User: A tryptophan sits on a helix in this site on a pentapeptide repeat-containing protein from Gaiella sp. How does an antibody Fv fare against it?

Target, possibly a single domain: DCRLDLVGLRFAKLERVVFRDCRMSECDFYEASLKDVTFERCELRGARFSGATIERVDLSACDLAGASGVDALRGARMSWDDVLANAPVFASALGIEILD

Starting Fv: VH: QVQLQQSDAELVKPGASVKISCKASGYTATNPIFHWVKQKPEQGLEWIGYILASYGITKYNEKFKGKATLTADKSSSTAYMQLNSLTSEDSAVYFCKMFPQAYWGQGTTLTVSS VL: DIVMTQSQKFMSTSLGNRVSVTCKASQNVNEYVAWFQQKPGQSPKTLIYSAKYRQSGVPDRFTGSGSGTDFTLTINNVQSEDLAEYFCQQNYGGSSTFGGGTKLEIK

Predicted complex (target, then binder):
């Protein structure tokens, strides 16, 4: 139940952390290290992941709309519904235009 | 809080069509997914399909292809399921369910009677 | 289709006890299993998603575990309001199926 909107966590080392029901809009993880981190029902709209490194990260029921640097989330685990609901952010990261 | 309000019960004749609605309120998700589920008495739950409401992208259980058509109106936050060529086998309670805020509608009872 | 089997159709227990409801998938579904509670005359309520994550507002006495093919919903310190039917559901690959349900009676 944390409010971390616009919080800068640049270069932070996070290990064995669970973020549950957190508001983390535009939270900045630039070059952060995330190990054994779980995001559960978090608002991550506009969060920045550029250059982050991850090891064993789960994202469950999170909203990643408008997030950047999401290529850094390689190896993260998400359910099918999580991937589907956030597909636009992944398409955008690859430069794929979404047609209506 | 999040609420999914479904349309009222329907009593219809075989061969007809019906359109069931599911109006969402109080949610914060940017791209909600609406799933539809059928429940017959004593037969459990059966997944019909989903729609990614903001984009109109659907997936159907093969059993329901041709029977069900899923649509959505993002301006009214309402998902719809149309059931065609109704038979007594379509008599059931139909639920909508949302993701990521995983709430269920109250259900819509459909009775198909000759 | 992936078959989800809940071999126990009925379970009976006493207040305060611990019960485990099991669900077996016919093939690997990774962690993509949800658990639902349905009280008589009501719509289902989501308890657990992705095998182990509790939905917001669900008491801590409900826990989920398992991966692959074997999944368990555990109810600790059973309360009178836990009288319900419990269903598992797999959502592997975007297509879904439900278990047949387990009715919990409280004596």
């Amino acid at each position: 139940d944390c409010r971390l909107d616009l919080v800068g966590l640049r270069f932070a080392k996070l290990e064995r952390v669970v973020f549950r029901d957190c508001r983390m809009s535009e939270c900045d993880f630039y070059e952060a290290s995330l190990k054994d981190v779980t995001f559960e029902r978090c608002e991550l709209r506009g969060a920045r992941f550029s250059g982050a490194t991850i090891e064993r990260v789960d994202l469950s029921a999170c909203d990643l709309a408008g997030a950047s640097g999401v290529d850094a989330l390689r190896g993260a685990r998400m359910s099918w519904d999580d991937v589907l609901a956030n597909a636009p952010v992944f398409a955008s990261a690859l430069g794929i235009e979404i047609l209506d | 809080q999040v609420q999914l309000q479904q349309s009222d019960a329907e009593l219809v004749k075989p061969g007809a069509s019906v359109k069931i609605s599911c109006k969402a309120s109080g949610y914060t998700a940017t791209n909600p997914i609406f799933h539809w589920v059928k429940q017959k008495p004593e037969q459990g739950l059966e997944w019909i399909g989903y729609i990614l409401a903001s984009y109109g992208i659907t997936k159907y259980n093969e059993k329901f292809k041709g029977k069900a058509t899923l649509t959505a109106d993002k301006s009214s936050s309402t998902a719809y399921m149309q059931l065609n060529s109704l038979t007594s086998e379509d008599s059931a309670v139909y639920f909508c369910k949302m993701f990521p805020q995983a709430y269920w509608g109250q259900g819509t009872t459909l009775t198909v009677s000759s | 289709d992936i078959v989800m089997t809940q071999s126990q159709k009925f379970m009976s227990t006493s207040l305060g006890n611990r019960v485990s409801v099991t669900c077996k998938a016919s093939q690997n579904v990774n962690e993509y299993v949800a658990w639902f509670q349905q009280k008589p005359g009501q719509s289902p309520k989501t308890l657990i998603y992705s095998a182990k994550y509790r939905q917001s507002g669900v008491p801590d006495r409900f826990t989920g575990s398992g991966s692959g093919t074997d999944f368990t919903l555990t109810i600790n310190n059973v309360q009178s309001e836990d009288l319900a039917e419990y269903f598992c559901q797999q959502n592997y690959g975007g297509s879904s199926t439900f278990g047949g349900g387990t009715k919990l009676e409280i004596k």

Reply: All structures here are modeled, so every effect on binding is a prediction. Numbering is sequential along each chain. HC and LC mark the antibody's heavy and light chains; unprefixed residues, like that tryptophan, W80, are the target's.

User: The first candidate is HC H35K. This CDR-H1 histidine hydrogen-bonds to D81.

Reply: Affinity is expected to stay about the same. Lysine forms a salt bridge with D81, but HC N31 loses its packing against A85, perhaps offsetting the gain. The starting design stays.

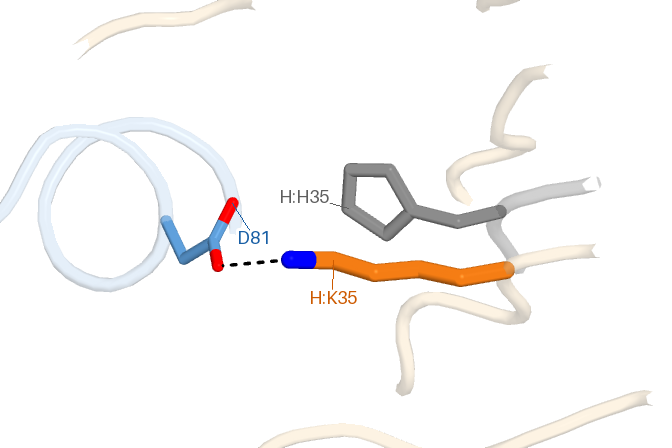
HC H35K beside D81, with the old side chain gray, the new one orange and target residues blue. Only one of the repeated predictions is pictured each time, with dashes for its possible hydrogen bonds; the discussion ignores those that don't recur across predictions.

User: What about HC T28I, where the CDR-H1 threonine grazes E43 and D63?

Reply: No real change is expected, so it is dropped. Isoleucine finds no lasting contact, although HC Y27 gains a hydrogen bond to E43.

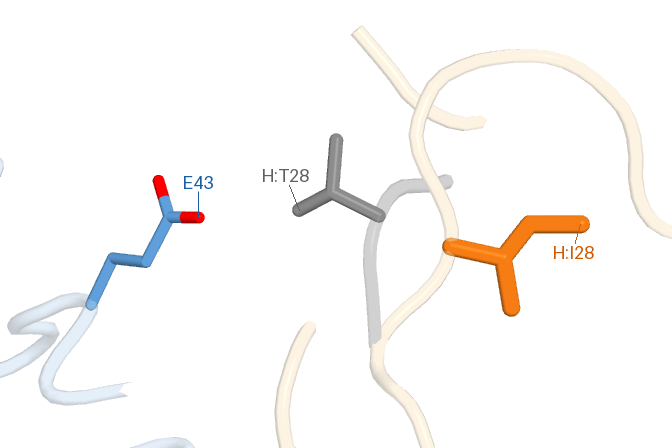
HC T28I with target E43.

User: LC R54, in CDR-L2, hydrogen-bonds to R41 through its backbone. What does LC R54Q do?

Reply: It is expected to leave affinity much as it is, and is set aside. Glutamine keeps the bond, which needs no particular side chain.

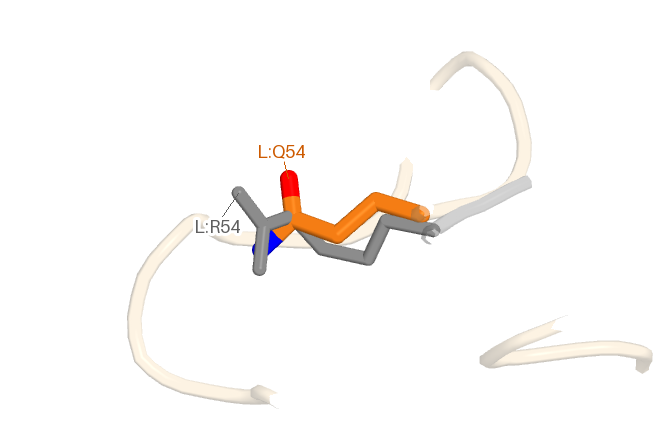
LC R54Q, with no target residue near enough to draw.

User: Suppose LC R54Q comes with HC Y50W and LC Y32E. HC Y50, in CDR-H2, hydrogen-bonds to W80 and lies against L84. LC Y32, in CDR-L1, bonds to the M78 backbone and touches M78 and S79.

Reply: This combination is expected to enhance affinity, and becomes the best design so far. HC W50 keeps L84 but loses the hydrogen bond. LC E32 rests against S79 and W80 and bonds to the W80 backbone, where a carboxylate can accept the amide hydrogen. LC Q54 still bonds to R41. Since it did little alone, the other two substitutions may matter more, but neither is isolated.

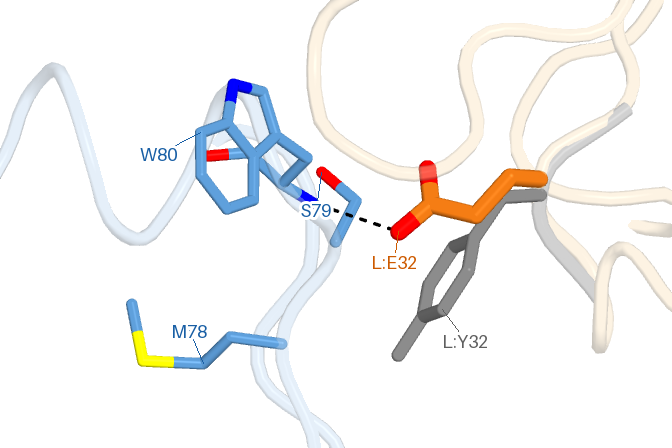
LC Y32E with target M78, S79 and W80.

User: How about LC G93E, at a CDR-L3 glycine that brushes W80?

Reply: Expected affinity hardly moves. Glutamate also only brushes W80, so glycine stays.

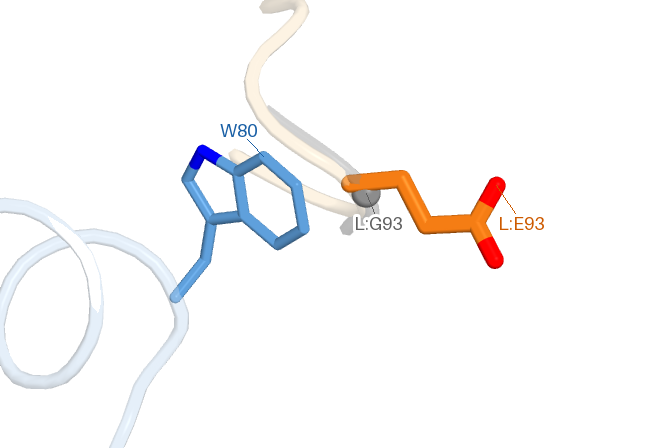
LC G93E beside target W80.

User: And HC H35K on the current design, again replacing the histidine bonded to D81?

Reply: Here the substitution is expected to enhance affinity, giving a new best design so far. Lysine again pairs its positive charge with D81, now with no contact lost elsewhere. The benefit seems to depend on the surrounding residues.

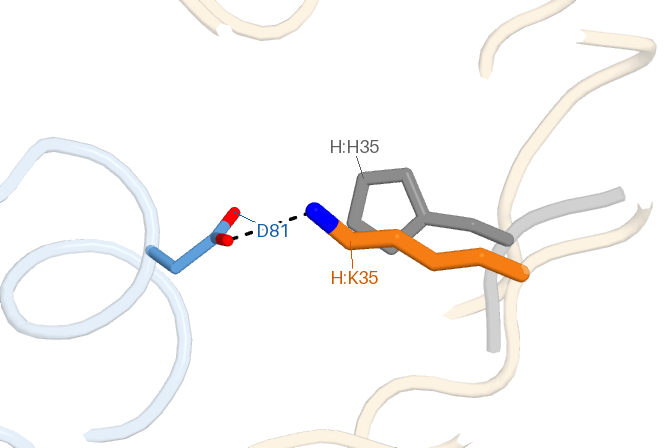
HC H35K with target D81.

User: LC G94, also in CDR-L3, lightly touches W80. What happens with LC G94V?

Reply: It is expected to reduce affinity sharply and is discarded. Valine makes no stable contact, and LC E32 stops packing against W80. The loop may need glycine's small size or backbone freedom.

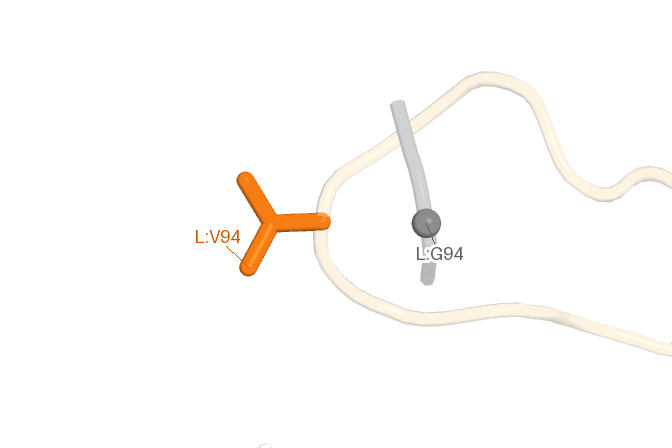
LC G94V, with the old binder overlaid on the new pose and no target residue near enough to draw.

User: HC T30, in CDR-H1, bonds to D63 through side chain and backbone and touches A65. What about HC T30S?

Reply: Similar affinity is expected, and threonine stays. Serine keeps the D63 bonds and bonds to R45, but loses A65. The shared hydroxyl probably makes them interchangeable.

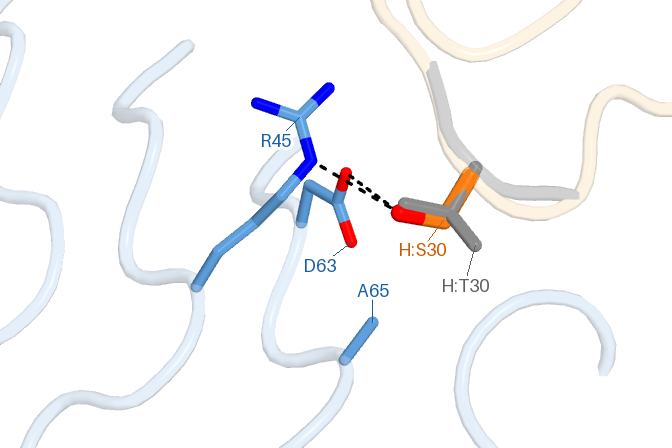
HC T30S with target R45, D63 and A65.

User: Take HC T30V at that position, with LC Y53F and LC N91G. LC Y53, in CDR-L2, lies across T38, E40 and S60 and hydrogen-bonds to D58. LC N91, in CDR-L3, bonds to D81.

Reply: Together they are expected to reduce affinity, so none is kept. Valine retains A65, phenylalanine retains its packing, and glycine merely grazes W80. Each gives up hydrogen bonding to an aspartate, a likely cost that cannot be divided among them.

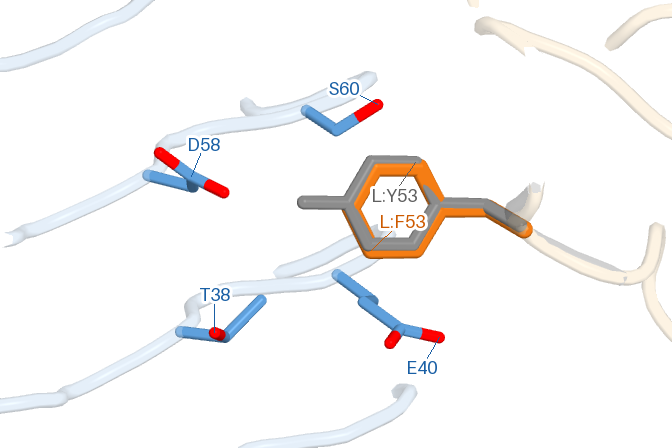
LC Y53F with target T38, E40, D58 and S60.

User: What of HC A102M? This CDR-H3 alanine has no consistent target contact.

Reply: Methionine is expected to enhance affinity and joins the best design so far. It only just reaches A61, so the contacts do not explain the gain.

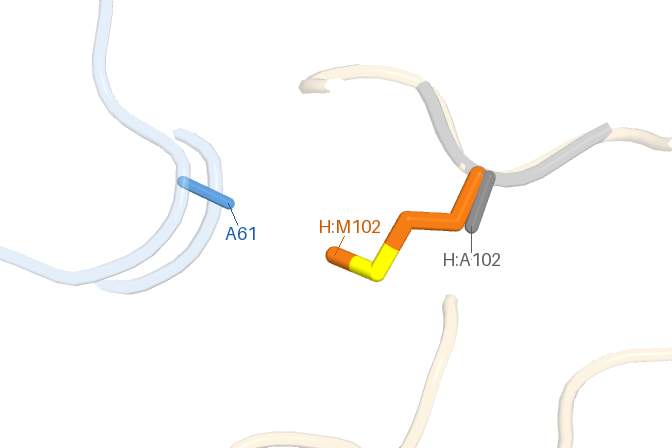
HC A102M near target A61.

User: Consider HC Y55I, HC F99W and LC G93W. HC Y55, in CDR-H2, rests on P88; HC F99, in CDR-H3, on A61, D81, D82 and A85; LC G93 brushes W80.

Reply: This candidate is expected to reduce affinity and is left behind. HC W99 gains a hydrogen bond to D82, LC W93 packs against W80, and HC M102 meets R41. However, HC W99 loses A85 and HC I55 loses P88. Those nonpolar helix contacts may outweigh the additions.

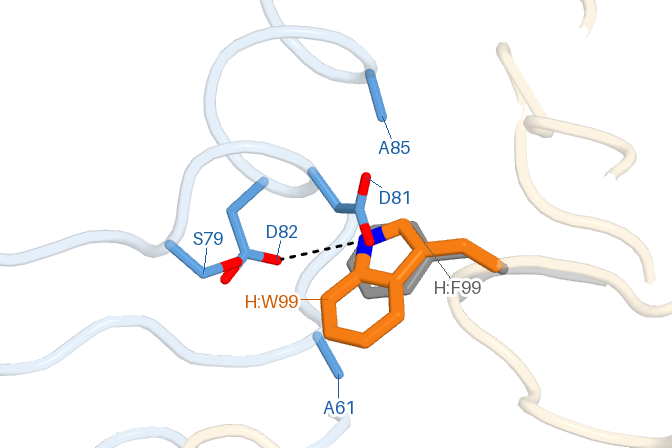
HC F99W with target A61, S79, D81, D82 and A85.

User: What about HC K35N, HC W50M and LC S56N? The lysine pairs with D81, the tryptophan now covers W80 and L84, and the CDR-L2 serine touches R41.

Reply: The set is expected to reduce affinity, so it is not adopted. HC N35 has no lasting contact, HC M50 only skims L84, LC N56 shifts to D21, and HC F99 loses A85. Losing both the salt bridge and the aromatic cover is a plausible cause.

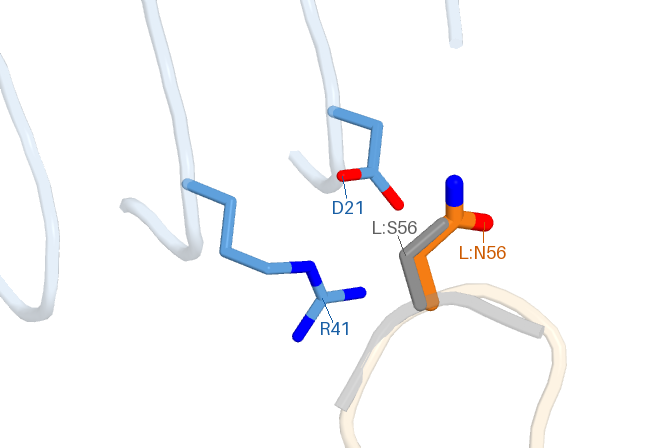
LC S56N with target D21 and R41.

User: HC I33, in CDR-H1, lies against D81 and L84, while HC W50 covers W80 and L84, and HC L52, in CDR-H2, also touches L84. What if they change together, as HC I33P, HC W50A and HC L52F?

Reply: That is expected to reduce affinity greatly, and the design stays as it is. No reliable binding arrangement emerges, so new contacts are unknown. Reshaping the whole cluster around L84 may spoil its fit.

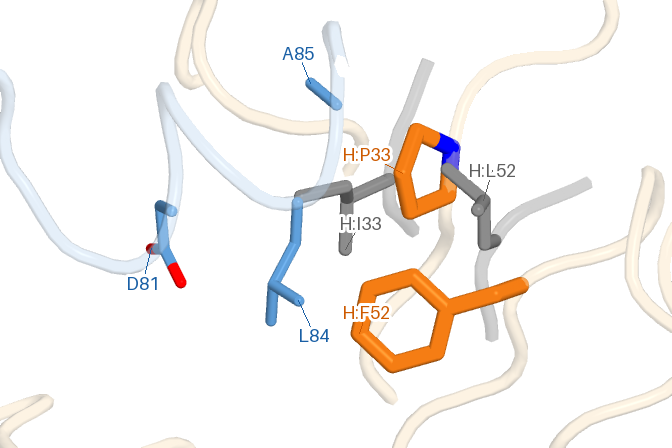
HC I33P and HC L52F with target D81, L84 and A85.

User: How do HC P100R, LC Y53Q and LC G94I fare? The CDR-H3 proline touches A61, the tyrosine covers T38, E40 and S60 and bonds to D58, and the glycine grazes W80.

Reply: They are expected to reduce affinity steeply and are rejected. The model cannot place this antibody with confidence. Isoleucine may repeat valine's trouble at LC 94, though the other substitutions could contribute.

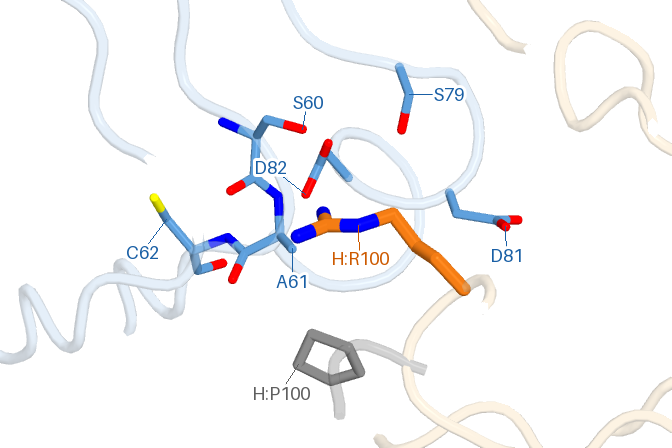
HC P100R overlaid on the earlier design's pose, with target S60, A61, C62, S79, D81 and D82.

User: And HC N31I, HC I33V and HC F99E? The CDR-H1 asparagine touches A85 and bonds to its backbone, the isoleucine meets D81 and L84, and the phenylalanine spans A61, D81, D82 and A85.

Reply: These too are expected to reduce affinity severely, and are not kept. The placement is too uncertain to read contacts. Glutamate near D81 and D82 could be repelled, but its effect is not isolated.

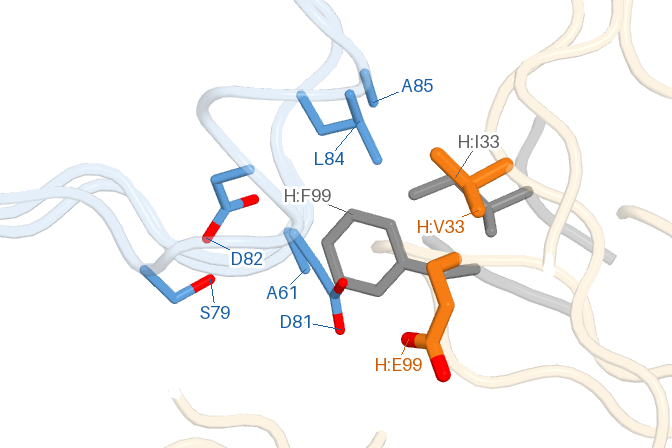
HC F99E and HC I33V with target A61, S79, D81, D82, L84 and A85.

User: Which design is best overall?

Reply: The one with HC H35K, HC Y50W, HC A102M, LC Y32E and LC R54Q. Together they are expected to enhance affinity greatly over the start, with moderate confidence in the modeled interface.

Final Fv: VH: QVQLQQSDAELVKPGASVKISCKASGYTATNPIFKWVKQKPEQGLEWIGWILASYGITKYNEKFKGKATLTADKSSSTAYMQLNSLTSEDSAVYFCKMFPQMYWGQGTTLTVSS VL: DIVMTQSQKFMSTSLGNRVSVTCKASQNVNEEVAWFQQKPGQSPKTLIYSAKYQQSGVPDRFTGSGSGTDFTLTINNVQSEDLAEYFCQQNYGGSSTFGGGTKLEIK

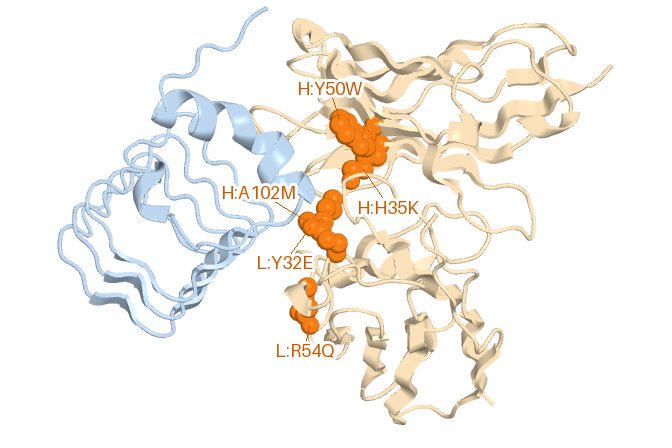
The final complex, target pale blue and binder pale orange, with side chains that differ from the start as orange spheres.

User: What does this target want from a binder?

Reply: The predictions favor gripping the helical stretch from W80 to P88 with charge and nonpolar packing. D81 suits lysine at HC 35, given the right surroundings, and a hydrogen-bond donor at LC 91. W80 is met by tryptophan at HC 50 and glutamate at LC 32. HC I33 and HC L52 enclose L84, HC N31 and HC F99 cover A85, and HC Y55 reaches P88.

Beyond the helix, they favor hydroxyls at HC 30 for D63 and LC 53 for D58, and methionine over alanine at HC 102. They disfavor branched replacements for LC G94 and, on evidence from combined substitutions only, stripping hydrogen bonds from the aspartates, dismantling the L84 cluster or putting an acid at HC 99.